Shaping a minibinder against a Chitinophaga monooxygenase

The target was a Chitinophaga protein annotated as an antibiotic biosynthesis monooxygenase, possibly just one domain of it. Its site combined a helical face with neighbouring strands and loops, and offered both charged and aromatic side chains.

Target sequence: MIRIVKLTMDPARSAEFEALFATRQEAIRHYPGCSHLELWKDRSHIGVYFTYSIWDGQDSLDDYRHSPLFADVWAAIKGWFTGKPEAWSLDDRTPHLP

Starting minibinder, 84 residues: GESKYLKKLKEKYSDAEVKQYSDLIDKAVQDGLKSAENLGEPDSKVPELALDLLMYEGGFDSEDAMELMEKAVVEKALEELANR

In silico complex, binder last:
Amino acid sequence: MIRIVKLTMDPARSAEFEALFATRQEAIRHYPGCSHLELWKDRSHIGVYFTYSIWDGQDSLDDYRHSPLFADVWAAIKGWFTGKPEAWSLDDRTPHLP
Amino acid sequence: GESKYLKKLKEKYSDAEVKQYSDLIDKAVQDGLKSAENLGEPDSKVPELALDLLMYEGGFDSEDAMELMEKAVVEKALEELANR
């Protein structure tokens, strides 16, 4: 299951957000059921970021969402938002040819 | 009774959309309760945690719907806590 989250935050906080992500990415990446994690920055809109992750299912994502790890990260960053977060849980529909 | 915020959603959105919003409201409340339990937080934190997890859940395409849903989540979280 592909999980995309768009975060829109104060551009003055971009360096702080990237530093926070660097300290937490290892723990999130190895959370049970997570198999991938990346951070993307919008080149044209400073302060706009996307997280791209892969989870083995909704139950594993919810276990993460209910964890102290998620709560600590969210509490640190939610005051930096200048727009509401957006998120998608997606199925890969890409044809896989032989 | 039925939440006044759910009634307002029914006035503006289709039955299918209202069912989806109602399900997301219920999930957010349960997410907040589970999060508070896992964190060892007092019950007074449940509405805030539920709102955080509603925002992180996604699937909203209207600011008006999101605002009504936020109010419904807080109302329902407080009702769940009052019944304890």

Every structure and binding outcome here was predicted by computation, and none was measured.

At the start, the binder's second helix lay against target Asp62, Arg65, His66 and Pro68. Its third helix covered target Val5, Phe70 and Trp74 and reached Lys78, while its fourth met target Lys84. Each design was made from the best so far, called the baseline, and compared with it. All swaps were in the binder.

All told, the p.Lys27Trp/p.Asp52Tyr variant was predicted to bind much more weakly. Binder Lys27 had formed a salt bridge with target Asp62, and binder Asp52 another with target Lys78 while resting against Trp74. Neutral aromatic rings cannot replace those charge pairs, a plausible reason why the design could not be placed reliably on the target.

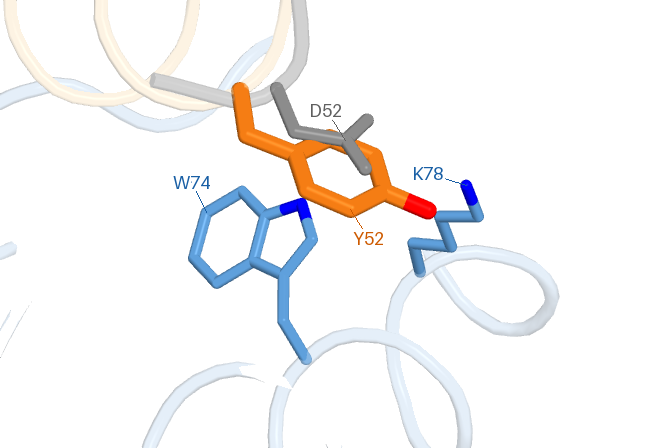
The p.Asp52Tyr swap, laid onto the earlier design's pose near target Trp74 and Lys78, with the old side chain gray, the new one orange and target residues blue. In every panel, a dashed line is a polar contact in that particular model; the text follows the consensus of the predictions, so the two can differ.

With p.Asp31Ser/p.Met55Tyr in place, the target was predicted to be engaged far worse than by the baseline. Binder Asp31 had paired with target Arg65 and hydrogen-bonded to His66, and binder Met55 had lain against target Lys84 and Pro85. The new pose was uncertain. Serine's lack of charge or tyrosine's rigid bulk could have been responsible.

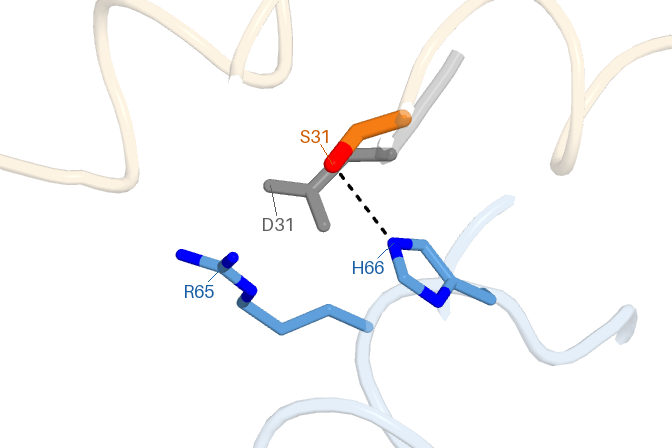
The p.Asp31Ser swap beside target Arg65 and His66.

For p.Leu39Asn/p.Tyr56Phe, the computation gave tighter binding. Binder Leu39 had touched target Pro68 and Ala71; asparagine kept Pro68 and added a hydrogen bond to the backbone of His66. Binder Phe56 stayed among target Val5, Phe70 and Trp74, trading contact with Arg65 for Pro85. Shedding a hydroxyl may have suited those nonpolar surroundings, though neither swap was tested alone. Binder Gly58 also gained a backbone hydrogen bond with target Ala87. Both swaps were carried into a new baseline.

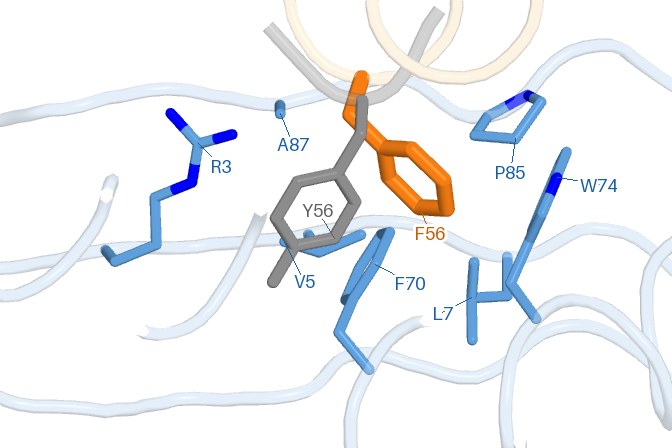
The p.Tyr56Phe swap among target Arg3, Val5, Phe70, Trp74 and Pro85.

Following p.Lys34Asp/p.Met55Tyr, the binder was expected to hold the target much less tightly. Binder Asp34 touched target His66 as lysine had. Binder Tyr55 kept target Pro85 but met Lys84 in place of Trp74, and the bond from binder Gly58 to target Ala87 disappeared. The ring may have nudged the binder off that strand, although the charge reversal could also have mattered.

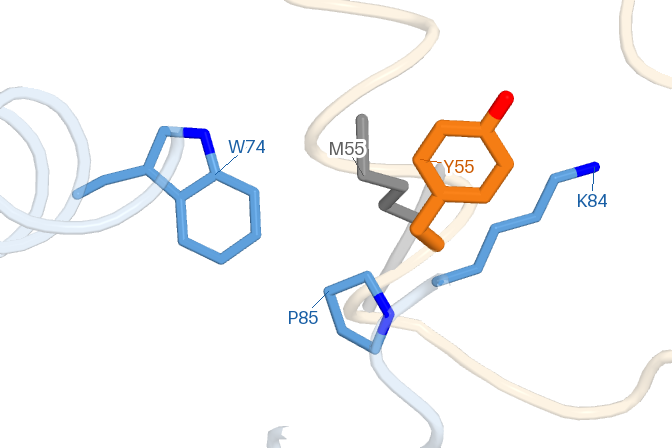
The p.Met55Tyr swap near target Trp74, Lys84 and Pro85.

The modelled verdict on p.Lys34Gly/p.Met66Phe was that it bound far worse. Binder Gly34 only grazed target His66, where lysine had rested, while binder Phe66 met target Lys84 just as methionine had. Binder Met55 lost target Trp74, and the bond to target Ala87 went too. Glycine offers no side chain and tends to loosen helices, which may have contributed.

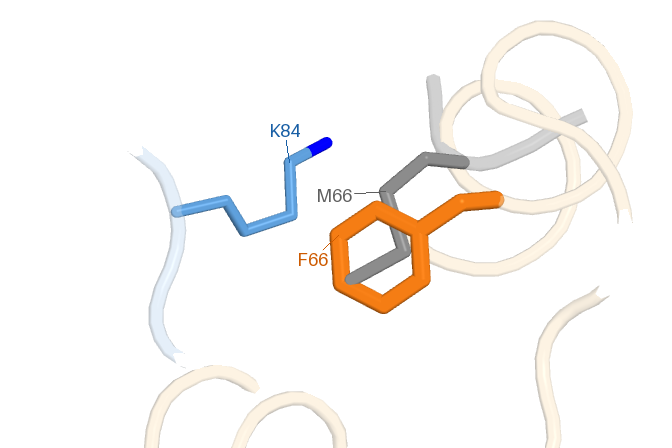
The p.Met66Phe swap beside target Lys84.

Overall, the p.Ser35Glu/p.Glu48Asp variant was predicted to bind much more weakly. Binder Ser35 had only brushed target His66, and binder Glu48 had made a salt bridge with target Lys78. No dependable pose emerged. Glutamate may have been too large for the first position, or aspartate too short for the second.

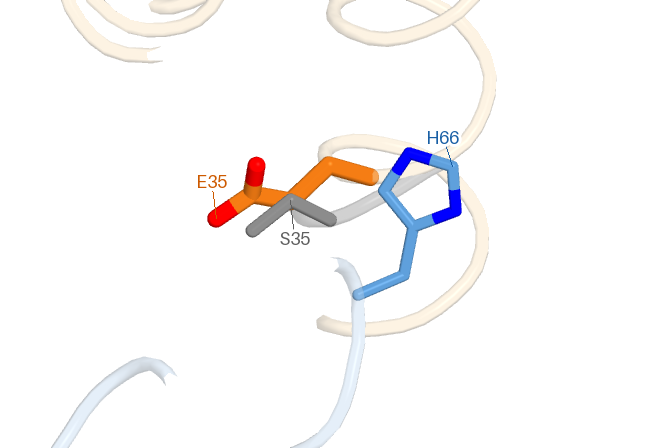
The p.Ser35Glu swap beside target His66.

With p.Ser35Gln/p.Leu53Phe, modelled engagement of the target fell far below the baseline. Binder Leu53 had lain against target Arg65 and Phe70, with a backbone hydrogen bond to Arg65. The variant's placement was uncertain, so contacts could not explain the result. Like the previous design, it enlarged binder Ser35, hinting at limited room beside target His66.

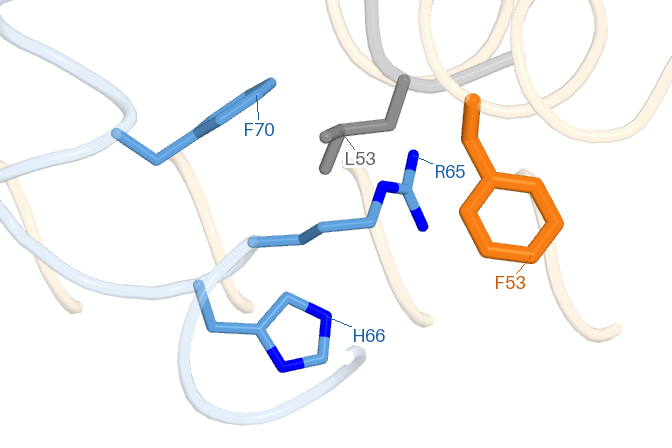
The p.Leu53Phe swap near target Arg65, His66 and Phe70.

The computed result for p.Asn39Arg/p.Phe56Trp was much weaker binding. Binder Arg39 touched target Pro68 and Ala71 but lacked asparagine's hydrogen bond to the His66 backbone. Binder Trp56 kept target Val5, Phe70 and Trp74 but lost Pro85, and binder Gly58 lost its bond with target Ala87. The larger ring may have been more than this pocket could comfortably hold.

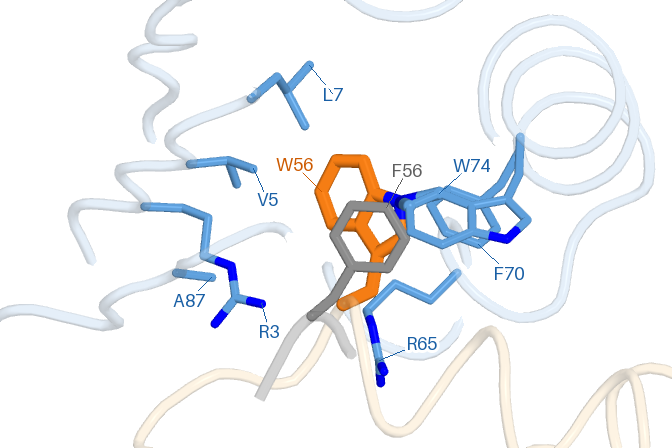
The p.Phe56Trp swap among target Arg3, Val5, Phe70, Trp74 and Ala87.

After p.Leu53Arg/p.Met66Phe, the binder was expected to bind far less tightly. Binder Arg53 still touched target Phe70 and hydrogen-bonded to the Arg65 backbone, but it brought a positive charge near that arginine, probably a poor exchange for leucine. Binder Phe66 stayed against target Lys84, yet binder Glu70 lost its salt bridge to that lysine. The backbone bonds from binder Gly58 to target Ala87 and to target His66's main chain from binder Asn39 also vanished.

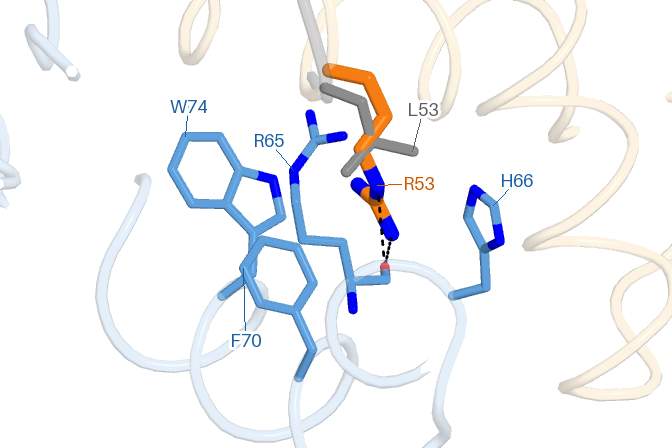
The p.Leu53Arg swap near target Arg65, His66, Phe70 and Trp74.

As for p.Asp31Glu/p.Leu53Tyr, the prediction was far worse binding, with no trustworthy pose. Glutamate preserved the charge of binder Asp31 but lengthened its reach, perhaps spoiling the fit to target Arg65 and His66 or worsening repulsion from Asp62. Tyrosine at binder position 53 may also have pushed a hydroxyl into the nonpolar contact with target Phe70.

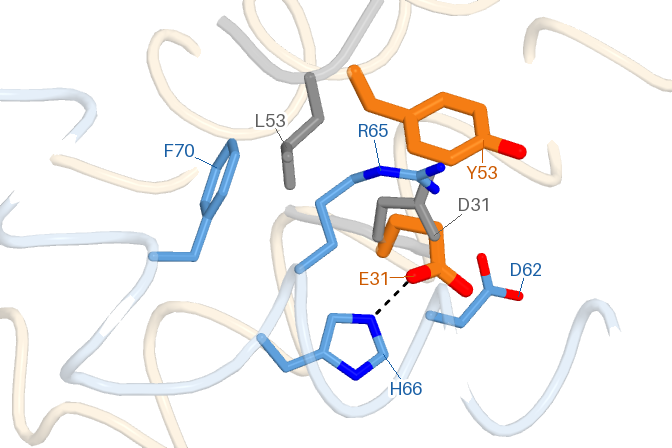
The p.Asp31Glu/p.Leu53Tyr swaps near target Asp62, Arg65, His66 and Phe70.

All told, the p.Leu53Phe/p.Gly59His variant was predicted to bind more strongly. Binder Phe53 lay against target Arg65 and Phe70, as leucine had, though without the backbone hydrogen bond. Binder Gly59 had scarcely reached target Glu86, whereas histidine rested against Glu86 and Trp88 and hydrogen-bonded to the Ala87 backbone. Binder Phe56 took over Gly58's backbone bond to target Ala87, and binder Met55 gained one to target Lys84. This closer fit along the strand plausibly outweighed the loss of binder Glu70's salt bridge. Both swaps entered the baseline. Since p.Leu53Phe had earlier fared badly alongside p.Ser35Gln, its accompanying swap evidently mattered.

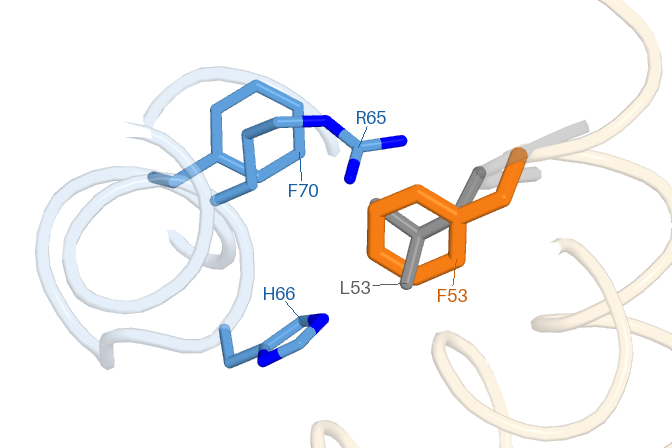
The p.Leu53Phe swap beside target Arg65, His66 and Phe70.

With p.Phe53Leu/p.Met55Ser in place, the target was predicted to be engaged worse than by the baseline. Binder Leu53 recovered its backbone bond to target Arg65. Binder Ser55 kept target Pro85 but lost methionine's contact and backbone bond with Lys84, and binder Phe56 let go of target Ala87. The fit along the strand seemed to have loosened, though either swap could have caused that.

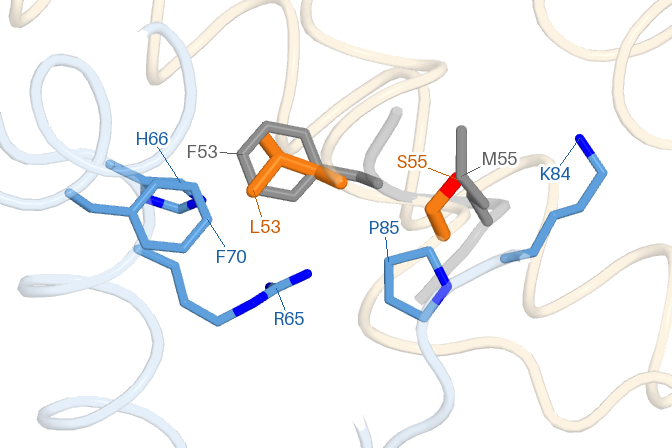
The p.Phe53Leu/p.Met55Ser swaps near target Arg65, Phe70, Lys84 and Pro85.

Computation gave much weaker binding for p.Phe53Lys/p.Glu57Asn, and could not settle its position. Binder Glu57 had formed salt bridges with target Arg3 and Arg65, which neutral asparagine cannot make. Lysine replaced the ring of binder Phe53 with a positive charge near target Arg65. Both swaps probably made the binder less welcome beside these arginines.

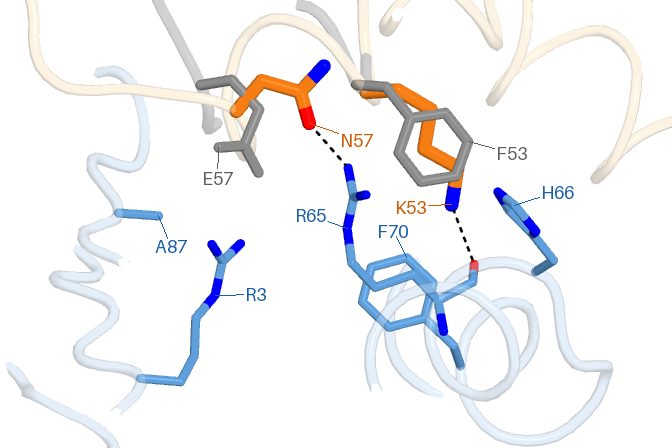
The p.Phe53Lys/p.Glu57Asn swaps near target Arg3, Arg65 and Phe70.

Following p.Phe53Asp/p.His59Tyr, the binder was expected to bind much less tightly, and its pose was again unreliable. Aspartate might seem a natural partner for target Arg65, but it offers little to cover Phe70 as binder Phe53 had. Tyrosine, longer than binder His59, may also have been unable to reproduce the hydrogen bond to target Ala87.

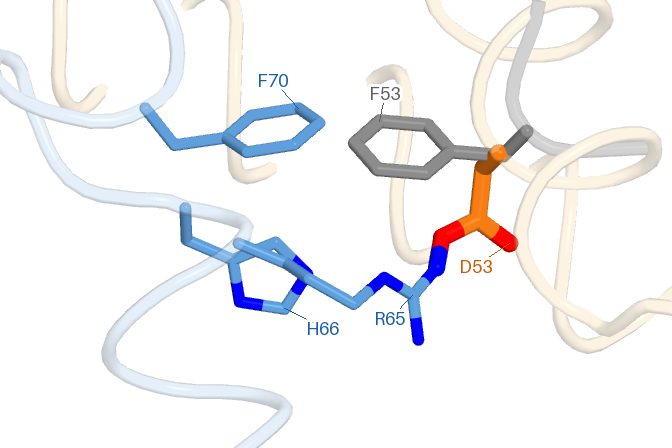
The p.Phe53Asp swap near target Arg65, His66 and Phe70.

The modelled verdict on p.Asp31Ala/p.Lys34Ala was far worse binding. Both binder alanines touched target His66, but Asp31's hydrogen bond to it and salt bridge with target Arg65 were gone. Binder Lys27 also lost its salt bridge with target Asp62. Simple contact apparently could not replace this polar network, even with Asp31's repulsion from target Asp62 removed.

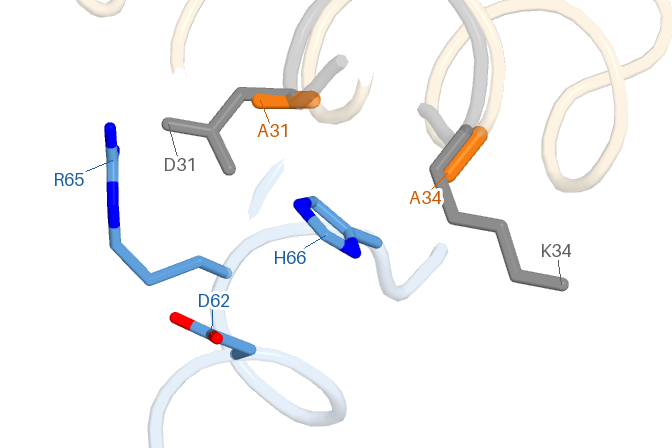
The p.Asp31Ala/p.Lys34Ala swaps near target Asp62, Arg65 and His66.

Overall, the p.Lys34Asn/p.His59Phe variant was predicted to bind more weakly. Binder Asn34 preserved lysine's contact with target His66, but binder Phe59 found no lasting partner, giving up target Glu86, Ala87 and Trp88. Backbone bonds from binder Met55 to target Lys84 and from binder Phe56 to target Ala87 also went. Phenylalanine's ring cannot hydrogen-bond as histidine's does, which may explain the loss.

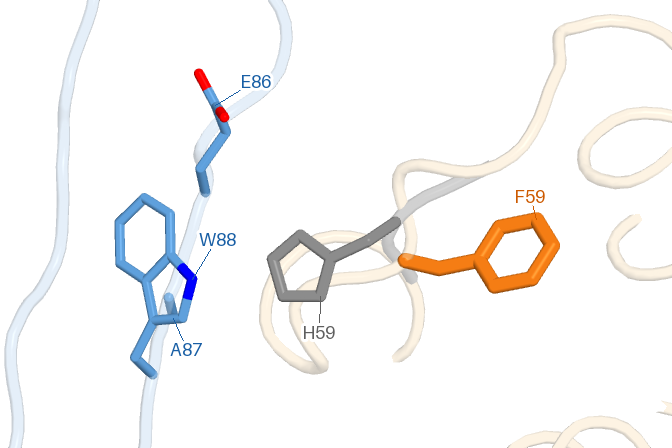
The p.His59Phe swap near target Glu86, Ala87 and Trp88.

With p.Phe53Trp/p.Met55Ser, predicted engagement fell far short of the baseline. Binder Trp53 lost target Phe70 and only skimmed Arg65. Binder Ser55 hydrogen-bonded to the target Pro85 backbone but lost Lys84, and binder Lys27 parted from target Asp62. The same serine had cost less when paired with leucine, suggesting that tryptophan was too bulky at position 53.

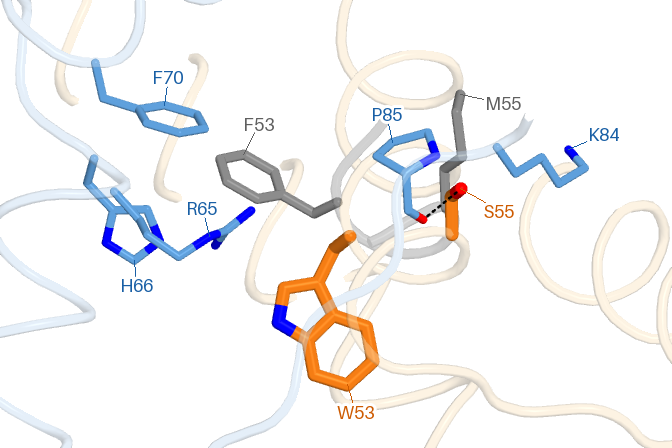
The p.Phe53Trp/p.Met55Ser swaps near target Arg65, Phe70, Lys84 and Pro85.

The computed result for p.Lys27Glu/p.Asp31Glu was much weaker binding, without a credible pose. Binder Lys27 had paired with target Asp62, and binder Asp31 with target Arg65. The swaps put two long acidic side chains near Asp62, and the likely repulsion may have outweighed any attraction to Arg65.

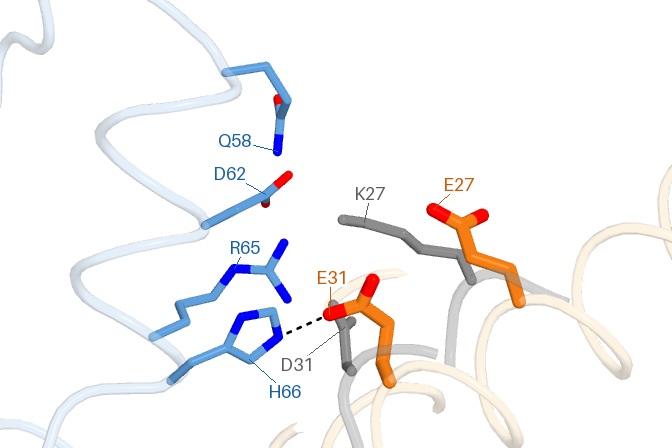
The p.Lys27Glu/p.Asp31Glu swaps near target Gln58, Asp62, Arg65 and His66.

After p.Asn38His/p.His59Lys, the binder was expected to bind far less tightly. Binder Asn38 had hydrogen-bonded to the target His66 backbone, whereas histidine hardly reached that residue. Binder Lys59 kept the bond to target Ala87 and contact with Trp88 but lost Glu86, despite their opposite charges. Binder Met55 also lost its backbone bond to target Lys84. Weakening both ends of the interface may explain the drop.

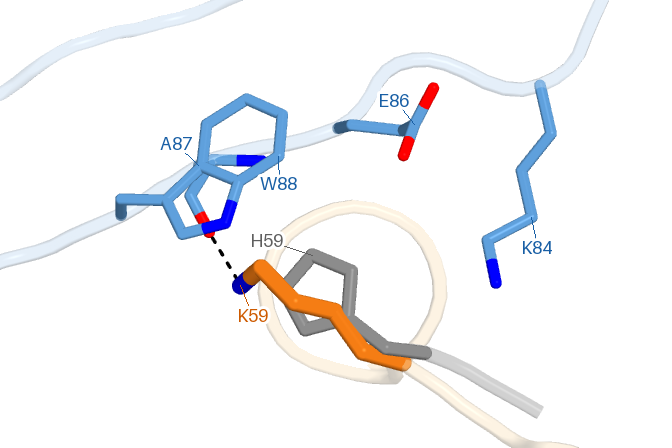
The p.His59Lys swap near target Lys84, Glu86, Ala87 and Trp88.

The best design overall carried p.Leu39Asn/p.Leu53Phe/p.Tyr56Phe/p.Gly59His. It was predicted to bind far better than the starting binder, with a confidently modelled interface.

Final sequence: GESKYLKKLKEKYSDAEVKQYSDLIDKAVQDGLKSAENNGEPDSKVPELALDFLMFEGHFDSEDAMELMEKAVVEKALEELANR

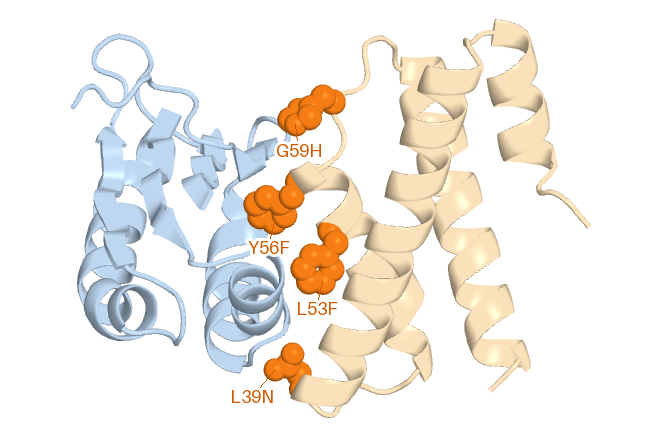
The whole final complex, with the target pale blue, the binder pale orange and the side chains that differ from the start as orange spheres.

Because swaps came in pairs, the preferences at individual positions remain inferences. At the centre, the predictions favored phenylalanine at binder position 56, among target Val5, Phe70, Trp74 and Pro85, and phenylalanine or leucine at 53, against target Arg65 and Phe70. Along the target's Lys84 to Trp88 stretch, they favored flexible methionine at binder position 55 and histidine at 59, whose ring supplied both surface contact and a hydrogen bond.

Around that centre, they favored keeping matched charges: binder Lys27 with target Asp62, binder Asp31 with target Arg65, binder Glu57 with target Arg3 and Arg65, and binder Glu48 and Asp52 with target Lys78. Near target His66, they favored binder Lys34, a small residue at 35, and asparagines at 38 and 39 to bond with the target backbone. They argued against tryptophan at binder position 53 or 56, charge or tyrosine at 53, tyrosine or serine at 55, phenylalanine at 66, and removing or lengthening the acid at 31.